The target was a cytoplasmic protein from Neobacillus, or possibly one domain of it.

Target sequence: MKKLEISGHAAIGGRVKAEEVRVKGILKVAKDCETEIFKAESQFIIGGLLNAEHIEIQIYGECTAKEIGCQTIKVKYESFHSSGGFEIKGLLTAETINIVLRFGSSKAEEIGGGKITVKRKKNSLFPFGKETGSLQTKVIEGDDIYLENTTADIVRGNKIKIGPGCIIGTVEYRTDFQQDPDSTVKTVSGTK

Its site spanned several strands and loops rich in acidic residues, and the binder was a nanobody.

Starting binder: QVQLQESGGGLVQAGGSLRLSCAASGRTSSIKAMGWYRQAPGKERELVATIARNGFRRYADSVRGRFTIARDNAKNTVYLQMNSLNPEDTAVYYCNAGEGFSWYSQGDGYWGQGTQVTVSS

Computed backbone of the complex, before any changes:
Amino acid sequence: MKKLEISGHAAIGGRVKAEEVRVKGILKVAKDCETEIFKAESQFIIGGLLNAEHIEIQIYGECTAKEIGCQTIKVKYESFHSSGGFEIKGLLTAETINIVLRFGSSKAEEIGGGKITVKRKKNSLFPFGKETGSLQTKVIEGDDIYLENTTADIVRGNKIKIGPGCIIGTVEYRTDFQQDPDSTVKTVSGTK
Amino acid sequence: QVQLQESGGGLVQAGGSLRLSCAASGRTSSIKAMGWYRQAPGKERELVATIARNGFRRYADSVRGRFTIARDNAKNTVYLQMNSLNPEDTAVYYCNAGEGFSWYSQGDGYWGQGTQVTVSS
């Protein structure tokens, strides 16, 4: 299959394998979804593994998967309508992870990668914009890690910068650690 | 705990190929990634390739395009296909099974005994 494009509501009882999947409506896949390009501008529920080379998600509602594996993933939230988030029941991994939080709460059990960037939208355009999105996970591991508005038990990596709004149990770094004063890190240790 | 059985090393001429395998047994439910590191005489152990349980792969720059890592989830086994080998690839190759996804997980990983790969000119 070259391209699967969903503009309405589709439910697929089996696996999906395509070169490109584009979701503009609601897609439910009972099992795994394997593609080169996965682009979602709305909601999806993947009952199994979402495996792709490149994933772009603009969240408008709920986006769930059991696990996600890819080379690049970019996630952002719709400015005015994001009351949902993403939920990955297990593992999110990619060489490059770029998440721009806006509203709602998102979670994954574990996040792993090469370069991991989680930022919040800084200059709110609305009176209530102080309520920004959040990410909750147990473990984040990567080479270069920057986090905002993230709660995690453990963050491990080579270069770690903890930005504002983070609540981290333990940071384990190899070469560089920086922490914004508007964050909480209970324990910090370097490695040799 | 977790035991790793490596195989597939040996002597090969430059330009040739070898395929390494590593099977994990025991309490494998906590393993999140498997892969290979290598150590040449007088050098530090370095990453070669890893694969996460969800299929995410990483390669050292020195082997990218020549080596391919693959996983058989049903057997908890990973394979390293090594093509276009050159003498600089000569090293002891160690299988690793980690409870984390990076080289920065401390104390939780399991290592195989190592297998020698020798590439002659």
């Amino acid at each position: 299959m070259k391209k699967l494009e969903i503009s309405g509501h589709a439910a697929i009882g089996g696996r999906v394998k395509a070169e490109e999947v584009r979701v503009k409506g609601i897609l439910k896949v009972a099992k795994d979804c394997e593609t080169e390009i996965f682009k979602a501008e709305s909601q999806f529920i993947i009952g199994g593994l979402l495996n792709a080379e490149h994933i772009e998600i603009q969240i408008y509602g709920e986006c769930t998967a059991k696990e996600i594996g890819c080379q690049t993933i970019k996630v952002k939230y719709e400015s005015f309508h994001s009351s949902g988030g993403f939920e990955i029941k297990g593992l999110l991994t990619a060489e490059t992870i770029n998440i721009v939080l806006r509203f709602g709460s998102s979670k994954a059990e574990e996040i792993g990668g090469g370069k991991i960037t989680v930022k919040r939208k800084k200059n709110s355009l609305f009176p209530f914009g102080k309520e920004t999105g959040s990410l909750q996970t147990k473990v984040i591991e990567g080479d270069d890690i920057y986090l905002e508005n993230t709660t995690a038990d453990i963050v491990r990596g080579n270069k770690i910068k903890i930005g504002p709004g983070c609540i981290i149990g333990t940071v384990e770094y190899r070469t560089d650690f920086q922490q914004d004063p508007d964050s909480t890190v209970k324990t910090v240790s370097g490695t040799k | 705990q977790v035991q790793l059985q490596e195989s597939g090393g040996g002597l090969v001429q430059a330009g040739g190929s070898l395929r390494l395998s590593c099977a994990a047994s025991g309490r494998t439910s906590s393993i999140k990634a498997m892969g290979w590191y290598r150590q040449a005489p007088g050098k530090e152990r370095e990453l070669v390739a890893t694969i996460a349980r969800n299929g995410f792969r990483r390669y050292a720059d020195s082997v990218r395009g020549r080596f391919t890592i693959a996983r058989d989830n049903a057997k908890n086994t990973v394979y390293l296909q090594m093509n276009s080998l050159n003498p600089e690839d000569t090293a002891v190759y160690y299988c690793n099974a980690g409870e984390g996804f990076s080289w920065y997980s401390q104390g939780d990983g399991y290592w195989g005994q190592g297998t020698q790969v020798t590439v002659s000119s």

Numbering is sequential along each chain and follows no antibody scheme. Initially, the binder's Lys32 (CDR1) and Arg53 (CDR2) formed salt bridges with target Glu110 and Glu67, respectively, and its Arg58 (CDR2) with target Glu95 and Asp143. The binder's Asn54 and Phe56 (CDR2) and Phe101 (CDR3) gathered around target Thr93. All structures and binding effects here were computed, and none was tested experimentally.

Trial 1 changed Ser102 to His and Ser105 to Lys in CDR3, and predicted affinity was about unchanged. The new side chains only grazed target Glu141 and Arg174, respectively. The starting design remained the current lead, which only an improvement could replace.

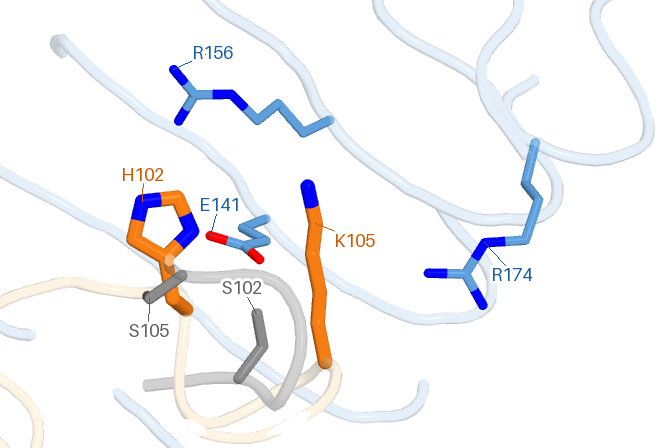
Ser102 to His and Ser105 to Lys, with old side chains in gray overlaid on the new pose, new ones in orange, and target Glu141, Arg156 and Arg174 in blue. Dashes in these pictures mark polar contacts in a single prediction; the discussion ignores those that don't recur across predictions.

Once trial 2 introduced Trp103 to Lys in CDR3, the design became a far tighter predicted binder and the current lead. Tryptophan had hardly reached target Asp143, whereas lysine rested against it and hydrogen-bonded to it through the backbone. A flexible, positive side chain plausibly suited this acidic patch better than a bulky ring, although no salt bridge appeared.

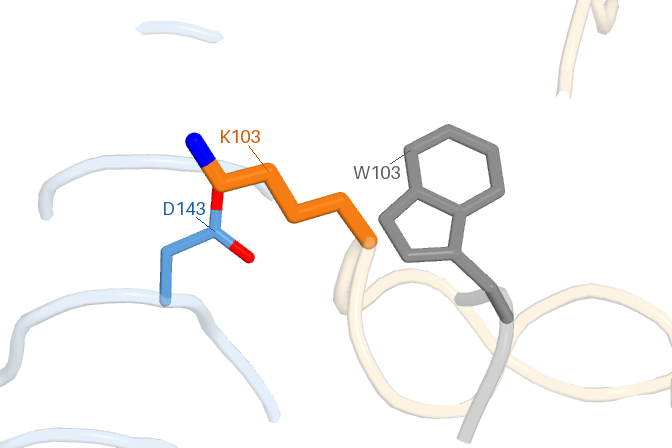
Trp103 to Lys beside target Asp143, with the old binder overlaid on the new pose.

Trial 3's binder, carrying Phe101 to Lys, Ser102 to Thr and Tyr104 to Pro, fell far below the current lead in predicted binding. The original CDR3 residues had covered target residues including Leu91, Gly142 and Arg174. The variant could not be placed reliably, so its contacts offered no explanation.

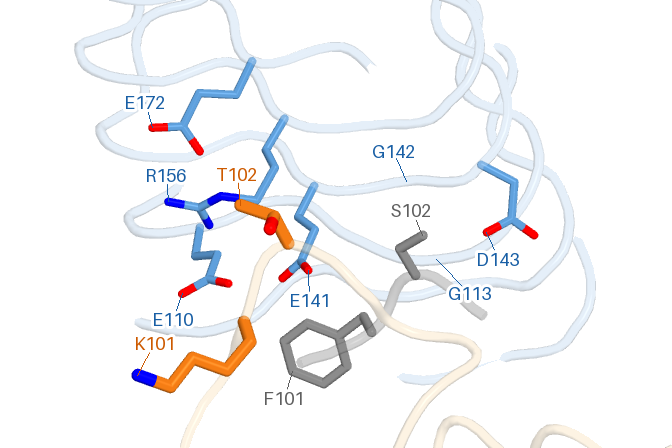
Phe101 to Lys and Ser102 to Thr, laid onto the earlier pose near target Glu110, Glu141 and Asp143.

In trial 4, Ala52 to Met, Arg53 to Lys and Gly100 to Asp weakened predicted affinity. Binder Met52 and Asp100 found contacts with target Thr93 and Leu49, respectively, but position 53 lost its salt bridge to target Glu67. The whole pose also shifted, making individual effects hard to separate.

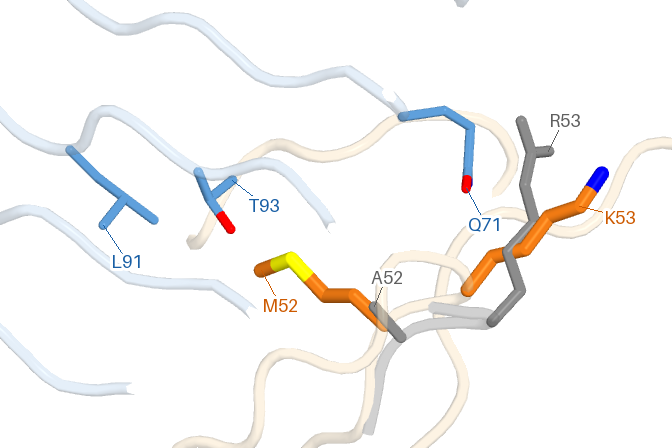
Ala52 to Met and Arg53 to Lys near target Gln71, Leu91 and Thr93, with the old binder overlaid on the new pose.

With Phe101 to Leu and Tyr104 to His in the sequence in trial 5, predicted affinity was higher, and both joined the current lead. Leucine still lay against target Leu91 and Gly112. Histidine kept tyrosine's contacts while adding hydrogen bonds to target Asp143 and Arg174. Its smaller polar ring may have fitted there better, though neither substitution was tested alone.

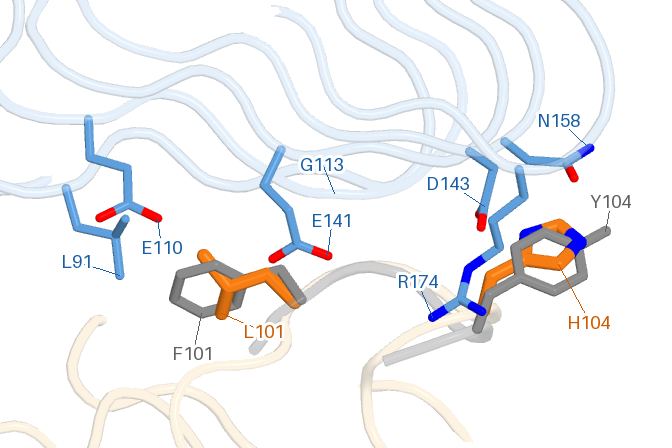
Phe101 to Leu and Tyr104 to His among target Leu91, Glu141, Asp143 and Arg174.

Once trial 6 introduced Thr28 to Ile and His104 to Tyr, the design became a weaker predicted binder. Position 28, in CDR1, had no lasting target contact either way. Tyrosine kept the packing at position 104 but lacked histidine's hydrogen bonds, a possible cost that this pairing could not isolate.

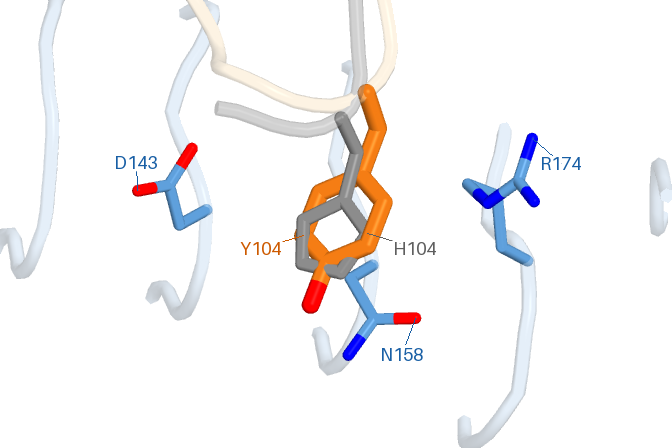
His104 to Tyr beside target Asp143, Asn158 and Arg174.

Carrying Arg58 to Tyr and Leu101 to Asn, trial 7's binder greatly underperformed the current lead in predicted binding. Tyrosine gave up the salt bridge to target Glu95. Asparagine gained hydrogen bonds to target Leu92, Thr93 and Gly113 but left target Leu91. Such bonds may not repay the cost of stripping water from a polar group.

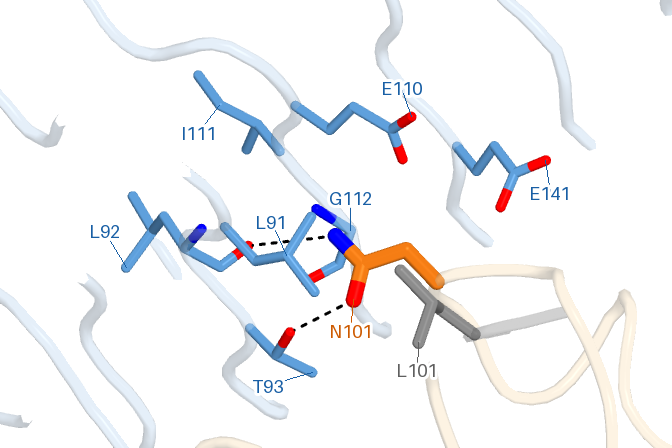
Leu101 to Asn among target Leu91, Leu92, Thr93 and Gly112.

In trial 8, Thr28 to Ile alone weakened predicted affinity. Neither side chain steadily touched the target, so direct contacts did not explain this, although binder Asn54 and His104 each lost hydrogen bonding. Trial 6's decline therefore could not be assigned simply to its tyrosine.

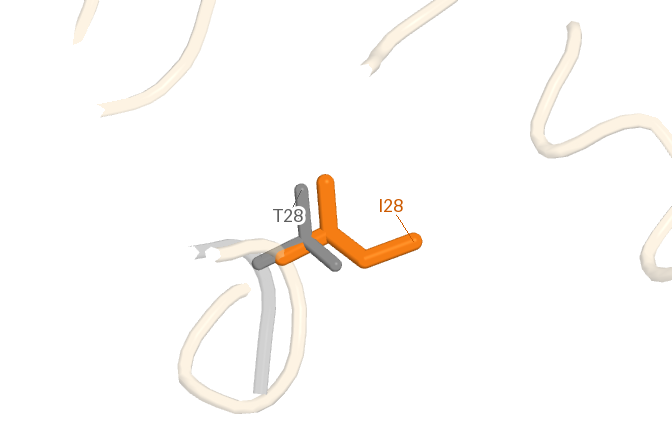
Thr28 to Ile, with no target residue near enough to draw.

With Ser102 to Tyr and Ser105 to His in trial 9, computed affinity was far lower. Both serines had hydrogen-bonded to target Glu141. Tyrosine bonded to it only through the backbone, and histidine made no lasting contact. Small hydroxyl groups may have suited this carboxylate, though trial 1 had tolerated other replacements in an earlier design.

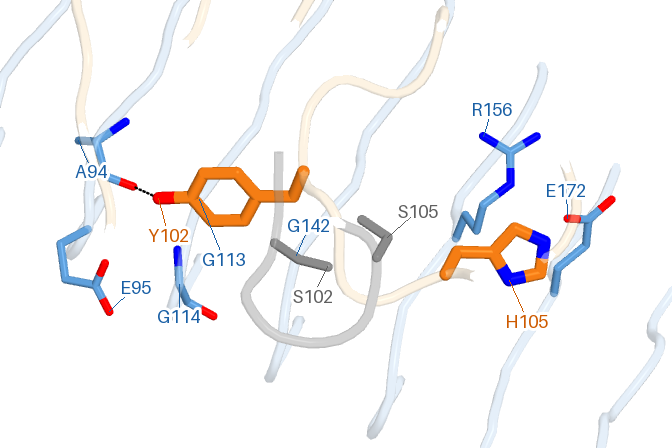
Ser102 to Tyr and Ser105 to His near target Glu95, Gly142 and Arg156.

Once trial 10 introduced Gly55 to Ser in CDR2, the design became a much weaker predicted binder. Glycine's backbone had hydrogen-bonded to target Asn51, while serine merely brushed target Leu49 and Asn51. Binder Arg53 and Asn54 also lost packing, suggesting that the loop relied on glycine's small size or backbone freedom.

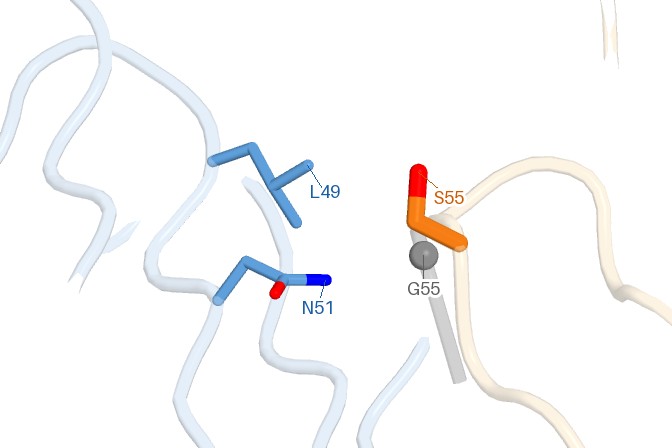
Gly55 to Ser beside target Leu49 and Asn51.

Trial 11's binder, carrying Thr28 to Ile, Ala52 to Val and Asn54 to Thr, outperformed the current lead in predicted binding and replaced it. Binder Thr54 kept the hydrogen bond to target Thr93, gained a backbone bond to target Asn51, and settled against target Leu91. Valine lightly touched target Leu91 and Thr93, while isoleucine remained out of contact. Given trial 8, the CDR2 pair probably supplied the gain, perhaps through added nonpolar surface.

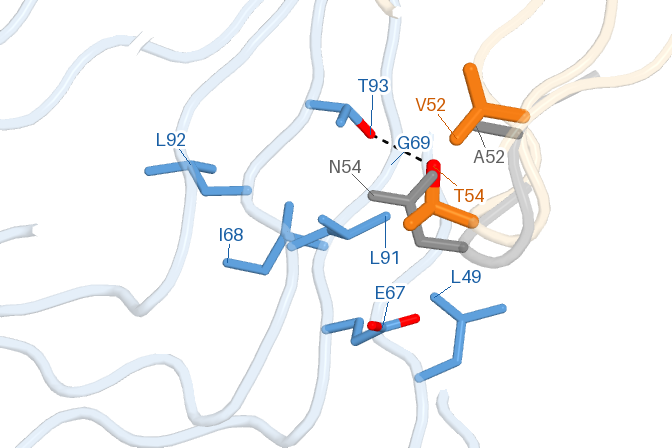
Ala52 to Val and Asn54 to Thr near target Glu67, Ile68, Leu91 and Thr93.

In trial 12, Leu101 to Ile left predicted affinity about as it was, so leucine stayed. Isoleucine preserved the packing against target Thr93 and Gly112 and the backbone bond to target Glu141, suggesting that either branched hydrocarbon could serve.

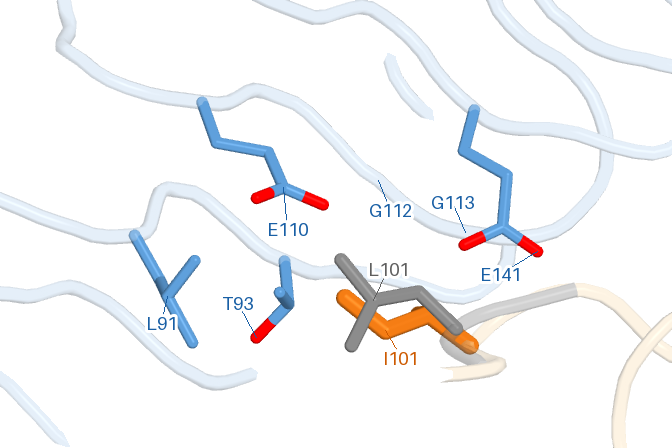
Leu101 to Ile among target Thr93, Gly112 and Glu141.

With Ser102 to Trp in trial 13, predicted affinity was lower. Serine had sat against target Gly142 and Asp143, whereas tryptophan spread as far as target Arg156 and Arg174. However, binder Lys103 and His104 lost their hydrogen bonds to target Asp143, so the broader contact apparently came at the neighbors' expense.

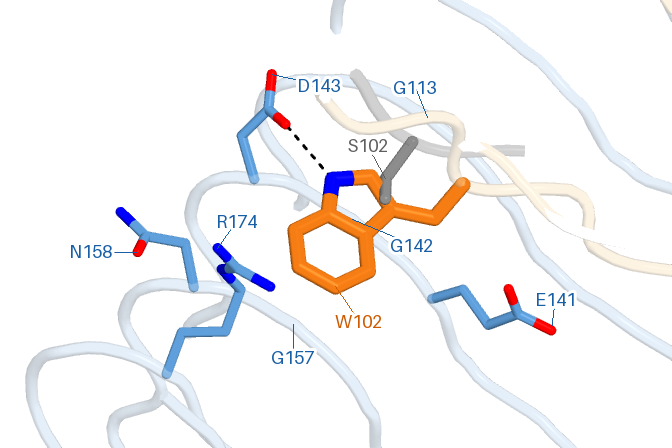
Ser102 to Trp among target Glu141, Asp143, Asn158 and Arg174.

Once trial 14 introduced Thr54 to Asn, Leu101 to Phe and His104 to Phe, the design became a far weaker predicted binder. Position 54 lost its backbone bond to target Asn51, and position 101 traded contact with target Glu110 for Leu91. Binder Phe104 kept histidine's packing but, lacking ring nitrogens, could not reproduce its side-chain bond to target Asp143. Any of these might have contributed.

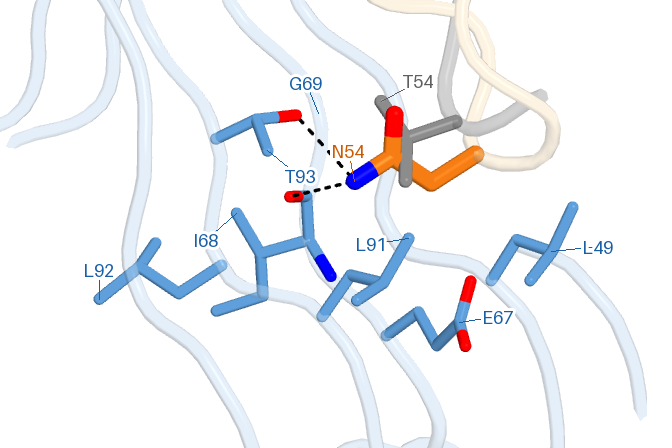
Thr54 to Asn near target Ile68, Gly69 and Thr93.

Carrying Val52 to Asn, Arg53 to Asp and Gly55 to Leu, trial 15's binder trailed the current lead badly in modeled binding. Asparagine bonded to target Thr93, and leucine lay against target Leu49 and Asn51, but the salt bridge to target Glu67 disappeared. Reversing a charge beside an acidic surface and removing the glycine were both plausible causes.

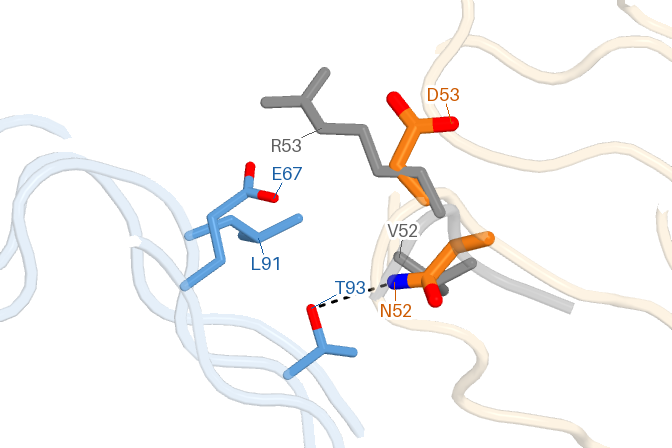
Val52 to Asn and Arg53 to Asp near target Glu67, Leu91 and Thr93.

In trial 16, Gly100 to Arg and Leu101 to Pro sharply weakened predicted affinity. Arginine formed a salt bridge with target Glu141 but approached the positive target Arg156. Proline, which has no backbone amide hydrogen, lost leucine's bond to target Glu141. Binder Lys103 and His104 also lost backbone bonds to target Asp143, suggesting a disturbed CDR3.

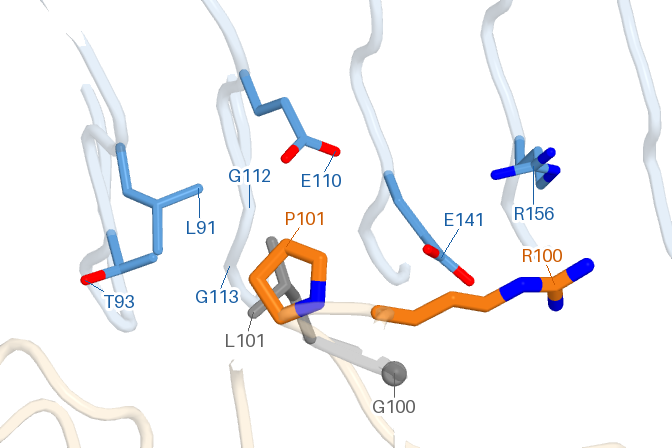
Gly100 to Arg and Leu101 to Pro near target Leu91, Glu141 and Arg156.

With Arg58 to Leu and His104 to Trp in trial 17, expected affinity was much lower. Uncharged leucine could not keep the salt bridges to target Glu95 and Asp143. Tryptophan retained a side-chain hydrogen bond to target Asp143 but lost the backbone one. Either loss could have mattered.

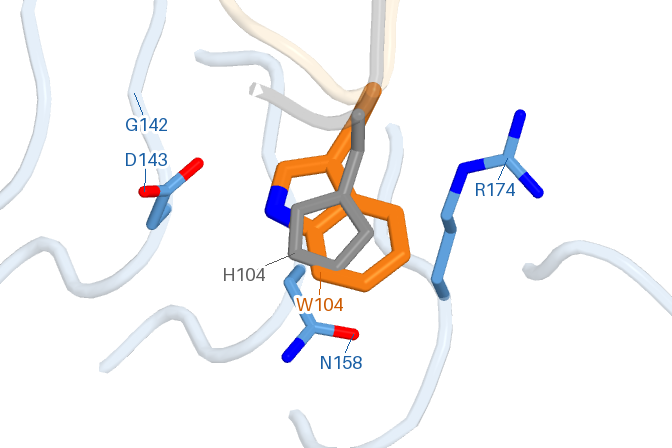
His104 to Trp beside target Asp143, Asn158 and Arg174.

Once trial 18 introduced Leu101 to Asp and Asp108 to Tyr, the design became a far weaker predicted binder. Position 108, in CDR3, made no lasting target contact either way. The new aspartate lost leucine's packing against target Thr93 and Glu110 and sat near target Glu141, making charge repulsion a likely contributor.

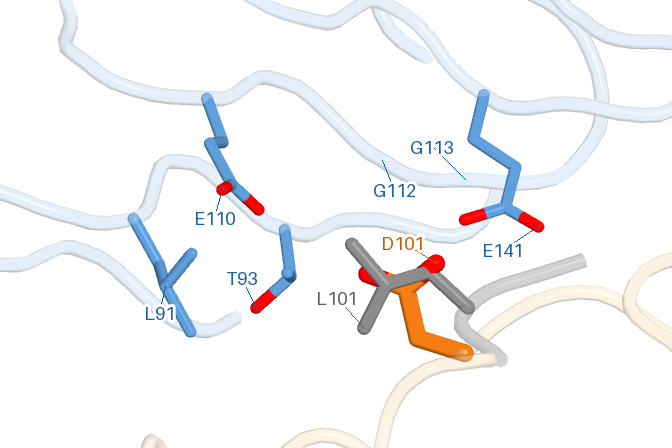
Leu101 to Asp among target Glu110, Gly112 and Glu141.

The best design overall came from trial 11 and was predicted to bind far better than the start, with a confidently modeled interface. It carried Thr28 to Ile, Ala52 to Val, Asn54 to Thr, Phe101 to Leu, Trp103 to Lys and Tyr104 to His.

Final binder: QVQLQESGGGLVQAGGSLRLSCAASGRISSIKAMGWYRQAPGKERELVATIVRTGFRRYADSVRGRFTIARDNAKNTVYLQMNSLNPEDTAVYYCNAGEGLSKHSQGDGYWGQGTQVTVSS

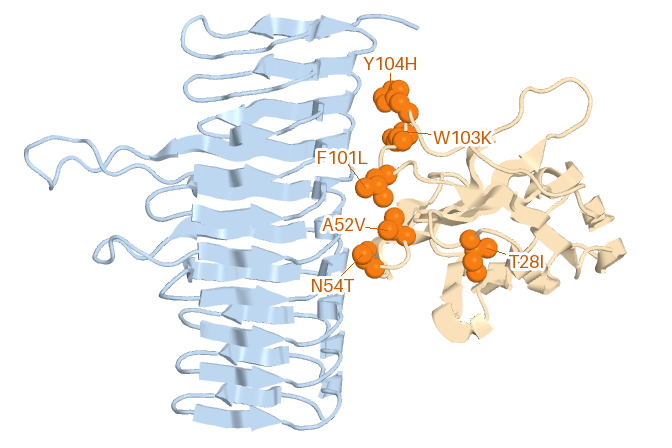
The final complex, with the target in pale blue, the binder in pale orange and substituted side chains as orange spheres.

The predictions favored a binder that met this acidic site with positive charges: Lys32, Arg53 and Arg58 in salt bridges, and Lys103 beside target Asp143. In CDR2, they favored Val52 together with Thr54 near target Leu91 and Thr93, and glycine at 55, while Phe56 supplied packing but was never varied. In CDR3, they favored a branched hydrophobic residue at 101, small serines at 102 and 105, and a compact, hydrogen-bonding histidine at 104. They argued against polar, charged or proline residues at binder position 101, tryptophan at 102, any side chain at 55, and loss of the salt-bridging arginines, although many of these lessons rested on combined substitutions. Binder Ile28 showed no benefit of its own. Above all, the predictions favored keeping the bonds to target Glu141 and Asp143 intact over simply adding contact.